The surface this binder covered was mostly helical, with arginines at one end, a stretch of small hydrophobic side chains in the middle and a glutamate at the far end. Neighbouring loops added a histidine and a lysine. It belonged to a cobalamin B12-binding domain-containing protein from Micromonospora.

Here was the target: MRVLLVAIDERRDRVALDALAAALAEDGIASLHLGAGLQPATLVDAVGRSRPTVVAVWSHSRHGRGPQILGTLAHVSGCRPTVVIAGKGWPPQTTPTAGMLGPCLGLADTVATVANLI

And here was the starting design, a 94-residue minibinder: PPPPTELEQLEDELEDNEANVEGLRELLAMPTYPRPNVKEKIERLARSNARVRKRFELAARRGGPRRELEKLRARIEATRREIEALQREIMAPQ

A model of the two together, with the target as the first chain:
Amino acid sequence: MRVLLVAIDERRDRVALDALAAALAEDGIASLHLGAGLQPATLVDAVGRSRPTVVAVWSHSRHGRGPQILGTLAHVSGCRPTVVIAGKGWPPQTTPTAGMLGPCLGLADTVATVANLI
Amino acid sequence: PPPPTELEQLEDELEDNEANVEGLRELLAMPTYPRPNVKEKIERLARSNARVRKRFELAARRGGPRRELEKLRARIEATRREIEALQREIMAPQ
């Protein structure tokens, strides 16, 4: 039912994450904008409380905390959201694991992917 | 881990500007925000980032001379403020 939005970098992913939230809202899809810089425990709590269908993770830079965030999401007990990875920050050869889709290269692809999952 | 050098900080800020100009392009492409006069402003910022990137690379090869880093910092900060202002302009209620 609910979509959580996470950015990897507090500054460089800000506009894209804001745009994603706005685009989803235009399509009538509510989302919780978590921003960036979340400690792993905070992210686990947010997923556990919200019990989202989708967690969308945006990253522009390949050298950010993307792998740490994905590792955190893979280990949340009792809740298995689909993780959508988006932006240029994911290597093209990244093979999505079970429960993961992407990488989505741009905003339109990301919105379409999220809309198909909810 | 050691704190970032001044060169690393400036490159991070330049990368922020580059990424956020890409974000502005994505925002403008959505049908919700028909701001045709903003497209040229975004493309001007993209060209400014490209010039700053070239200057940054030259300065970095020379060890980051202080006067050049100060000029780069000023331009990077000004561009950041323009990006923030354009995002607000695009996303403002009509």

The binder laid its first helix and the following loop along that surface, with some contact from its third helix. Every structure and binding effect you will meet was computed, and none was measured. Each step altered the running best, at first simply the starting design, and was compared with it.

We begin with I90V, in the binder's third helix, where the isoleucine had no lasting contact with the target. Predicted binding improved greatly, and this became the running best. The valine made no lasting contact either, but things shifted elsewhere. Binder M30 reached target A19 and E26, and binder K41 formed a salt bridge with target D18, while binder N20 lost target V15 and binder Q87 lost its hydrogen bond to target R14. The smaller side chain may have let the binder settle differently, though no direct contact explained the gain.

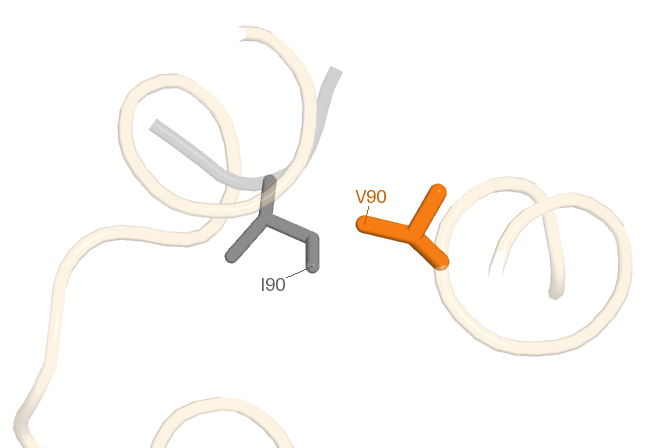
I90V, with the old binder overlaid on the new pose and no target residue near enough to draw; close-ups show old side chains gray, new ones orange and target residues blue. Here and below, any dashes link polar atoms that lie close in one sampled model; the discussion ignores those that don't recur across predictions.

The next step combined E15D, D16E and L24A in the first helix. Binder E15 had formed a salt bridge with target R12, binder D16 had bridged target R11 and R12, and binder L24 had rested on target V15. Together they made a far looser binder in the prediction, with no reliable placement on the target. The charges were preserved, so altered reach or lost hydrophobic bulk may have been responsible.

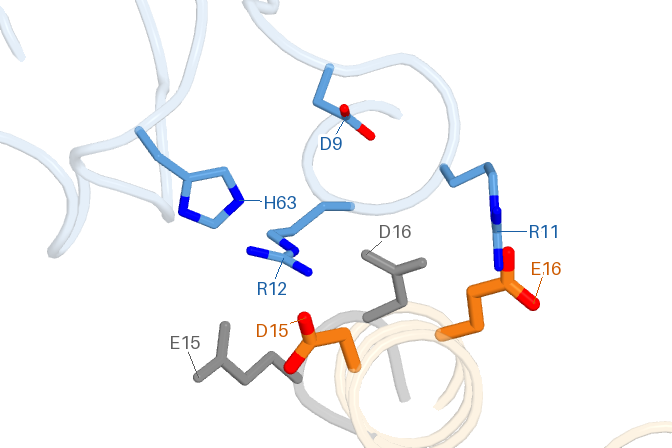
D16E and E15D overlaid on the earlier pose, near target D9, R11, R12 and H63.

Then came D12V, E15Y and E26H. Binder D12 and E15 had both paired with target R12, while binder E26 lay against target L107. Judged against the running best, the variant's modelled hold was far looser, and its position was uncertain. Stripping acids from around an arginine was a plausible cause, but no single change could be blamed.

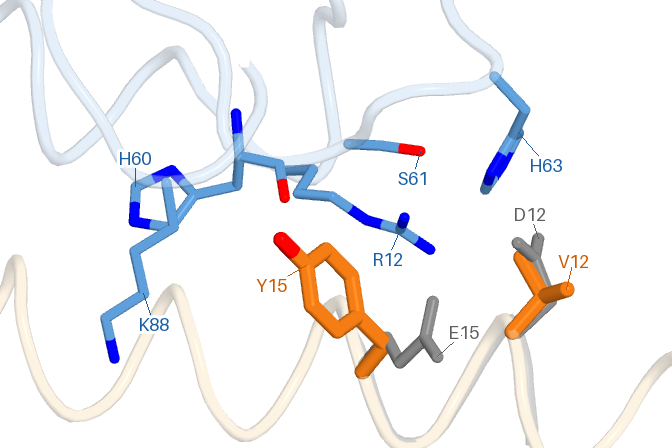
E15Y and D12V overlaid on the earlier pose, near target R12, H60, S61, H63 and K88.

In the loop after the first helix, T32S replaced a threonine that touched and hydrogen-bonded to target E26. Following this change, the target was expected to be bound about as well as before, so the running best stood. Serine kept those interactions and added a backbone hydrogen bond. Both residues carry a hydroxyl, which suggested that threonine's methyl group mattered little.

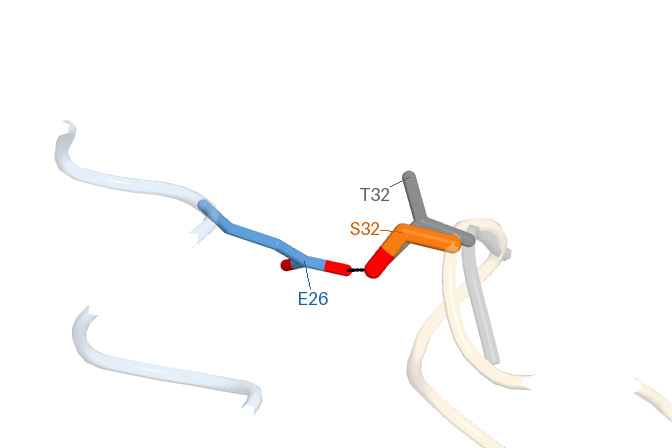
T32S beside target E26.

Next, E26D shortened the binder's own glutamate, the one lying against target L107. This was predicted to be beneficial, and it joined I90V in the running best. Aspartate still touched L107, so the contacts offered no clear explanation. A shorter, less flexible side chain with the same charge may simply have fitted that spot better.

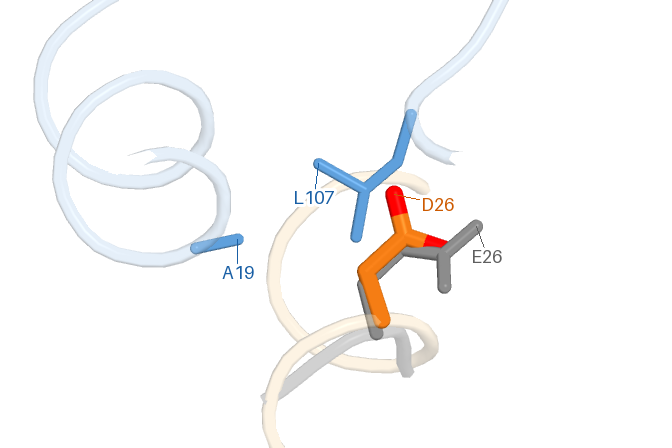
E26D with target A19 and L107.

N20L, in the first helix, removed an asparagine that hydrogen-bonded to the backbone of target R11. Here the change lowered computed binding sharply. Leucine leaned on target V15 instead, but its side chain cannot form hydrogen bonds. Apparently the hydrophobic contact was a poor trade for a polar link to the target's main chain.

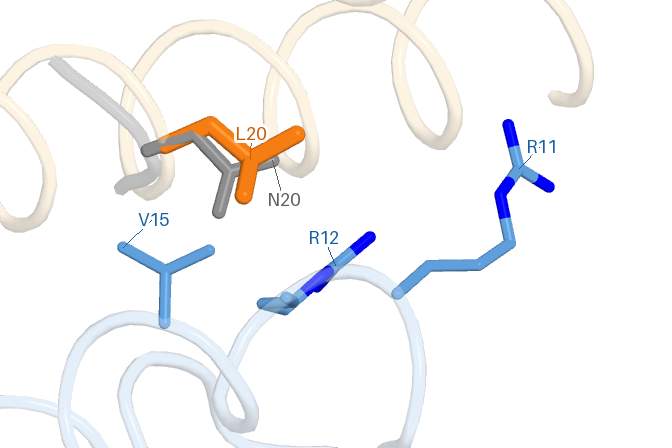
N20L with target R11, R12 and V15.

Back in the loop, M30R replaced a methionine spread across target A19, A22, A23 and E26. On this change, predicted binding suffered, and the methionine stayed. Arginine kept target A22 and A23 and formed a salt bridge with target E26, but lost target A19. Binder P31 and Q87 gained contacts, while binder T32 lost its grip on target E26. In this setting, the new bridge may have come at the expense of its neighbour's hydrogen bond.

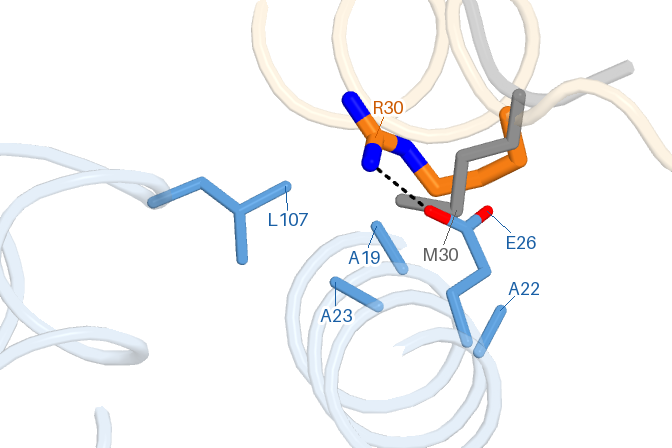
M30R with target A19, A22, A23, E26 and L107.

The following step brought E22L, L24I and D26Q into the first helix. Binder E22 had formed a salt bridge with target K88, binder L24 had touched target V15, and binder D26 had touched target L107. The modelled result was a much looser binder. The new leucine only grazed K88 and the isoleucine only grazed V15. Glutamine kept L107, but binder T32 no longer nestled against target E26. Losing an ion pair along with some packing probably added up.

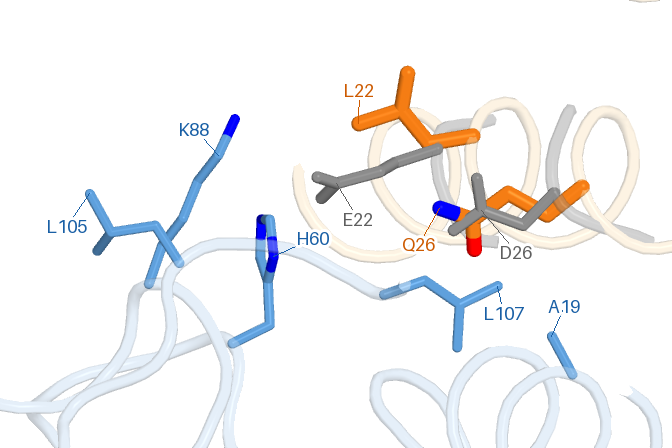
D26Q and E22L with target A19, H60, K88, L105 and L107.

A19L, L24M and L27I then reshaped that helix's hydrophobic face. The binder's A19 had sat against target R12 and H60, its L24 against target V15, and its L27 against target A19. The variant's predicted hold was far looser than that of the running best, and no dependable pose emerged. Leucine may have crowded the space that alanine occupied, although either companion change could also have spoiled the fit.

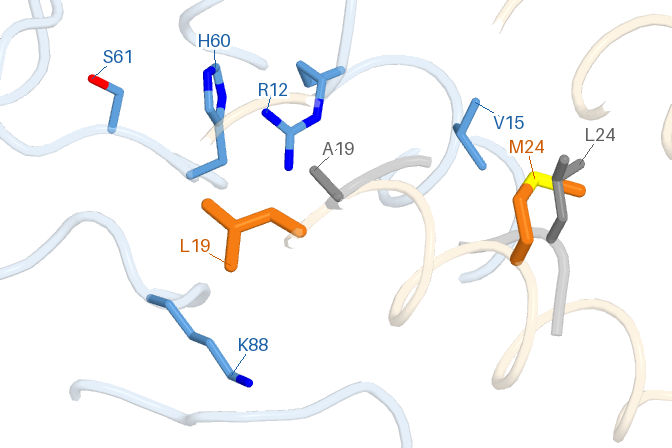
A19L and L24M with target R12, V15, H60, S61 and K88.

P31A changed a loop proline that only brushed target E26. Afterwards, the target was predicted to be bound far worse, and the binder could not be placed with confidence. So faint a contact did not account for that. Proline restricts the backbone, and it may have held the loop in a shape that presented its neighbours to the target.

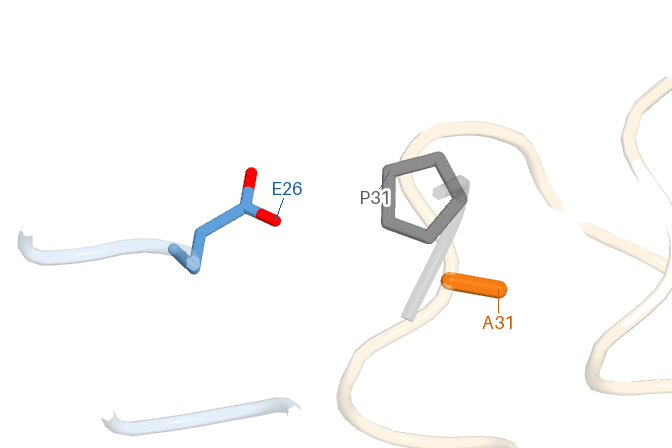
P31A beside target E26.

D16N took the charge off a first-helix aspartate that bridged target R11 and R12 but also sat near the like-charged target D9. The change was predicted to be detrimental. Asparagine touched and hydrogen-bonded to R12, and binder E13 picked up a salt bridge with R11. Attraction to the arginines seemed to be worth more than relief from the nearby acid.

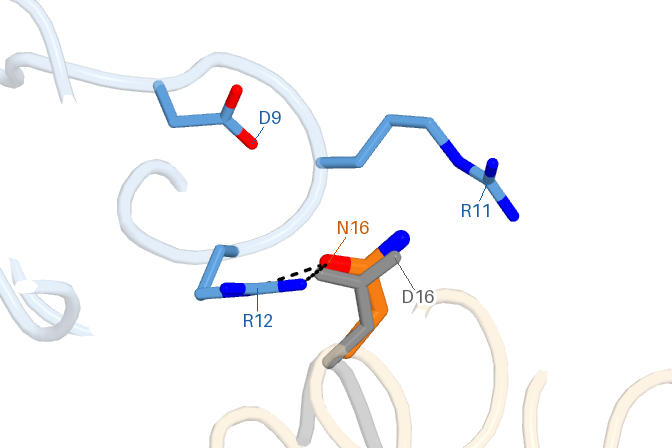
D16N with target D9, R11 and R12.

E22T, farther along the helix, replaced the glutamate paired with target K88. Here the change lowered predicted binding. Threonine, short and uncharged, made no persistent contact with the target. With nothing else changed, this pointed to the value of an acid long enough to reach the lysine.

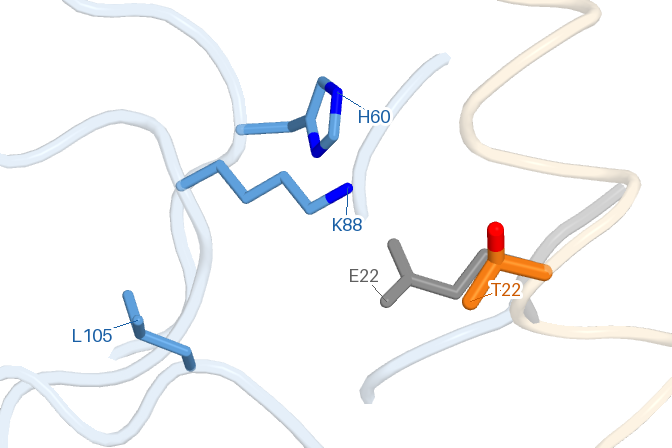
E22T with target H60, K88 and L105.

Next came A19G, N20D and E22K. These binder positions had supplied, respectively, packing against target R12 and H60, the hydrogen bond to target R11's backbone, and the salt bridge to target K88. With this set, computed binding suffered badly. Glycine scarcely reached H60, aspartate lay against target V15 without the hydrogen bond, and lysine faced K88, positive against positive. Binder D12 also lost its backbone hydrogen bond to R12. Any of these could have contributed, as could glycine's tendency to weaken a helix.

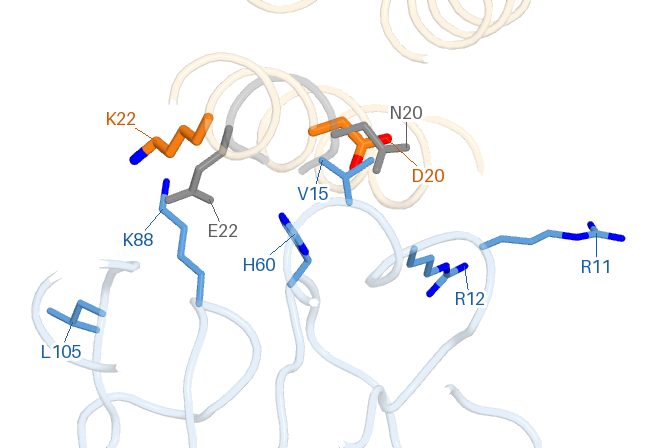
N20D and E22K with target R11, R12, V15, H60, K88 and L105.

The next step combined M30R and T32S in the loop with P36A in the second helix. Binder M30 had covered target A19, A22, A23 and E26, binder T32 had hydrogen-bonded to that glutamate, and binder P36 had no regular target contact. Together they were predicted to make a tighter binder, and all were carried forward. Arginine now lay along target A22, A23, E26 and L107 and formed a salt bridge with E26, while serine kept hydrogen bonds to the same glutamate. Binder E22 and P31 gained packing, and the new alanine stayed clear of the target.

Recall that M30R alone had been unfavorable in the models and T32S alone neutral. Perhaps serine let the salt bridge and the hydrogen bonds coexist. But P36A was never tried separately, so the credit belonged to the combination.

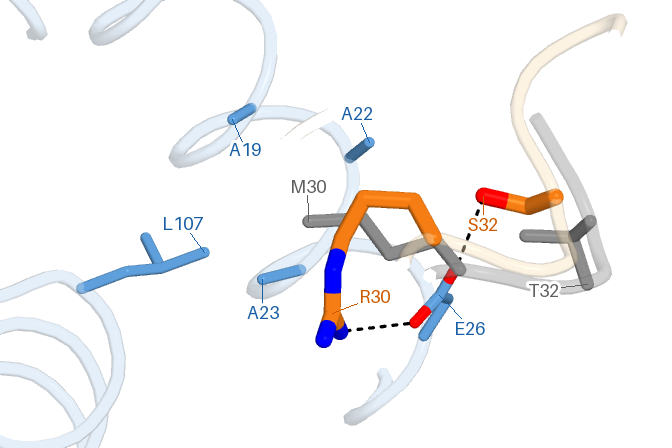
M30R and T32S with target A19, A22, A23, E26 and L107.

E22P, D26E and R30L followed. Binder E22 had paired with target K88, binder D26 had touched target L107, and binder R30 had bridged to target E26. Against the running best, the expected hold was much looser. Proline lost the lysine, glutamate kept L107, and leucine touched target A22, A23 and E26 with no salt bridge. Binder N20 gained a contact, while binder L27 and P31 lost some packing. The missing ion pairs were likely causes, along with placing a proline inside a helix.

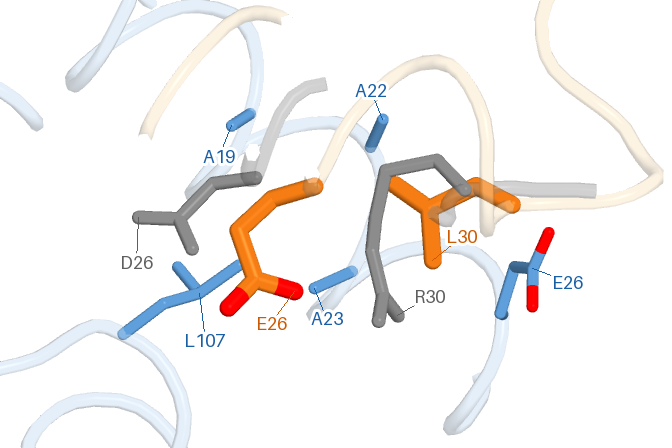
R30L and D26E with target A19, A22, A23, E26 and L107.

E15Q neutralized one of the first-helix acids paired with target R12. Following this change, the target was predicted to be bound about equally well, and the running best was kept. Glutamine exchanged the salt bridge for a hydrogen bond to the same arginine. With binder D12 and D16 still supplying charge, a polar group of similar length was apparently enough.

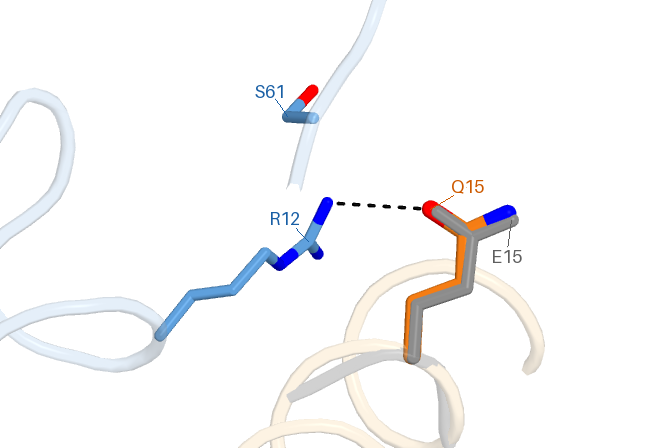
E15Q with target R12 and S61.

L27N altered a first-helix leucine that by now rested on target V15, D18 and A19. Applied to this binder, it was predicted to be severely detrimental, leaving no trustworthy pose. Asparagine is smaller and polar, and it probably could not replace the leucine's cover over that largely hydrophobic patch.

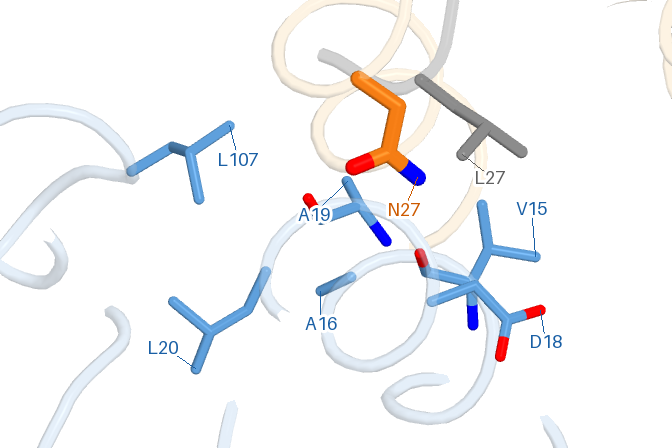
L27N overlaid on the earlier pose, near target V15, A16, D18, A19, L20 and L107.

Then came D16E, N20D and R30L. Binder D16 had bridged target R11 and R12, binder N20 had bonded to R11's backbone, and binder R30 had paired with target E26. Here the changes lowered modelled binding. Glutamate kept the bridge to R11 but lost the one to R12, and aspartate made only glancing contact with target R11 and V15. Leucine reached target A19 but gave up L107 and the salt bridge. The lost polar links probably outweighed the added packing.

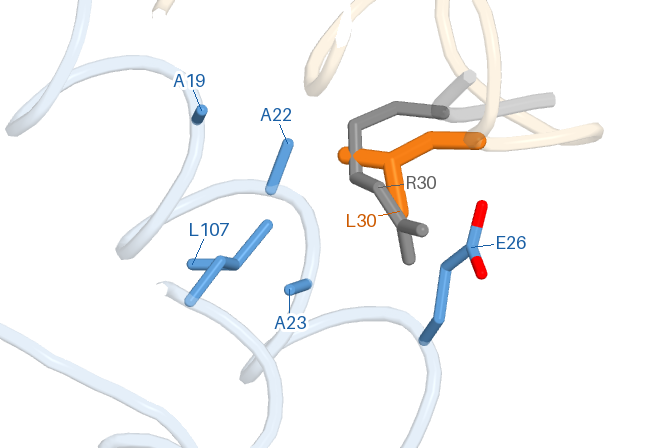
R30L with target A19, A22, A23, E26 and L107.

D16L, N20M and R30V put hydrophobic side chains at those same binder positions, previously linked to the target's arginines, its R11 backbone and its E26. Once more, predicted binding suffered. Leucine lay against target R11 and R12, methionine against target V15, and valine against target A22, A23 and E26. Each still touched the target, but their salt bridges and hydrogen bond were gone, and contact alone did not seem to compensate.

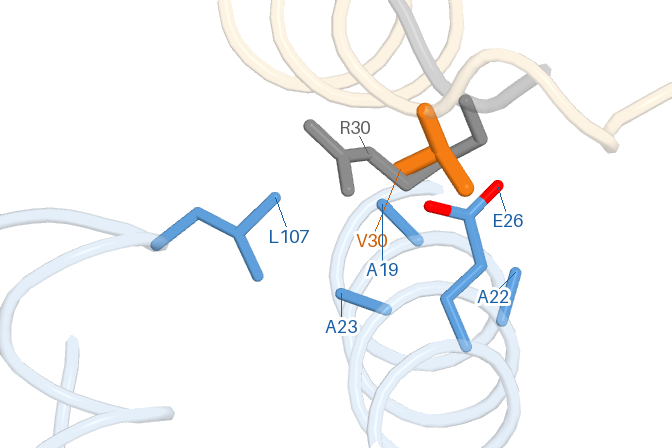
R30V with target A19, A22, A23, E26 and L107.

That left the design carrying I90V, E26D, M30R, T32S and P36A as the best overall, with a confidently modelled interface and predicted binding far better than at the start.

Its sequence was: PPPPTELEQLEDELEDNEANVEGLRDLLARPSYPRANVKEKIERLARSNARVRKRFELAARRGGPRRELEKLRARIEATRREIEALQREVMAPQ

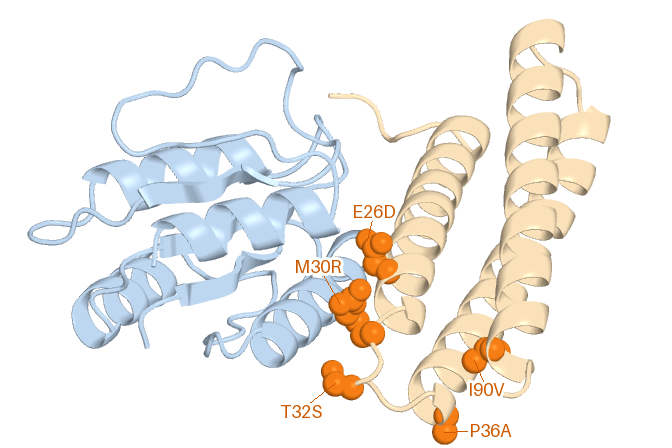
The final complex, with the target pale blue, the binder pale orange and side chains that differ from the start as orange spheres.

So what did this target want? At its arginine end, the predictions favored acids on the binder, particularly D16, with D12 alongside and either glutamate or glutamine at 15. They favored asparagine at binder position 20 for the target's R11 backbone, and glutamate at 22 for target K88. Across the middle, they favored leucine at binder position 27 and a short acid at 26 beside target L107. Binder A19 and L24 also looked worth keeping, though they were only changed in groups.

Around target E26, the favored binder loop had arginine at 30, proline at 31 and serine at 32, with the arginine succeeding only in company with T32S and P36A. Away from the interface, the predictions favored valine at 90. They argued against neutralizing binder positions 16 or 22, making 27 polar, removing the loop proline at 31, or trading well-placed polar links for hydrophobic contact.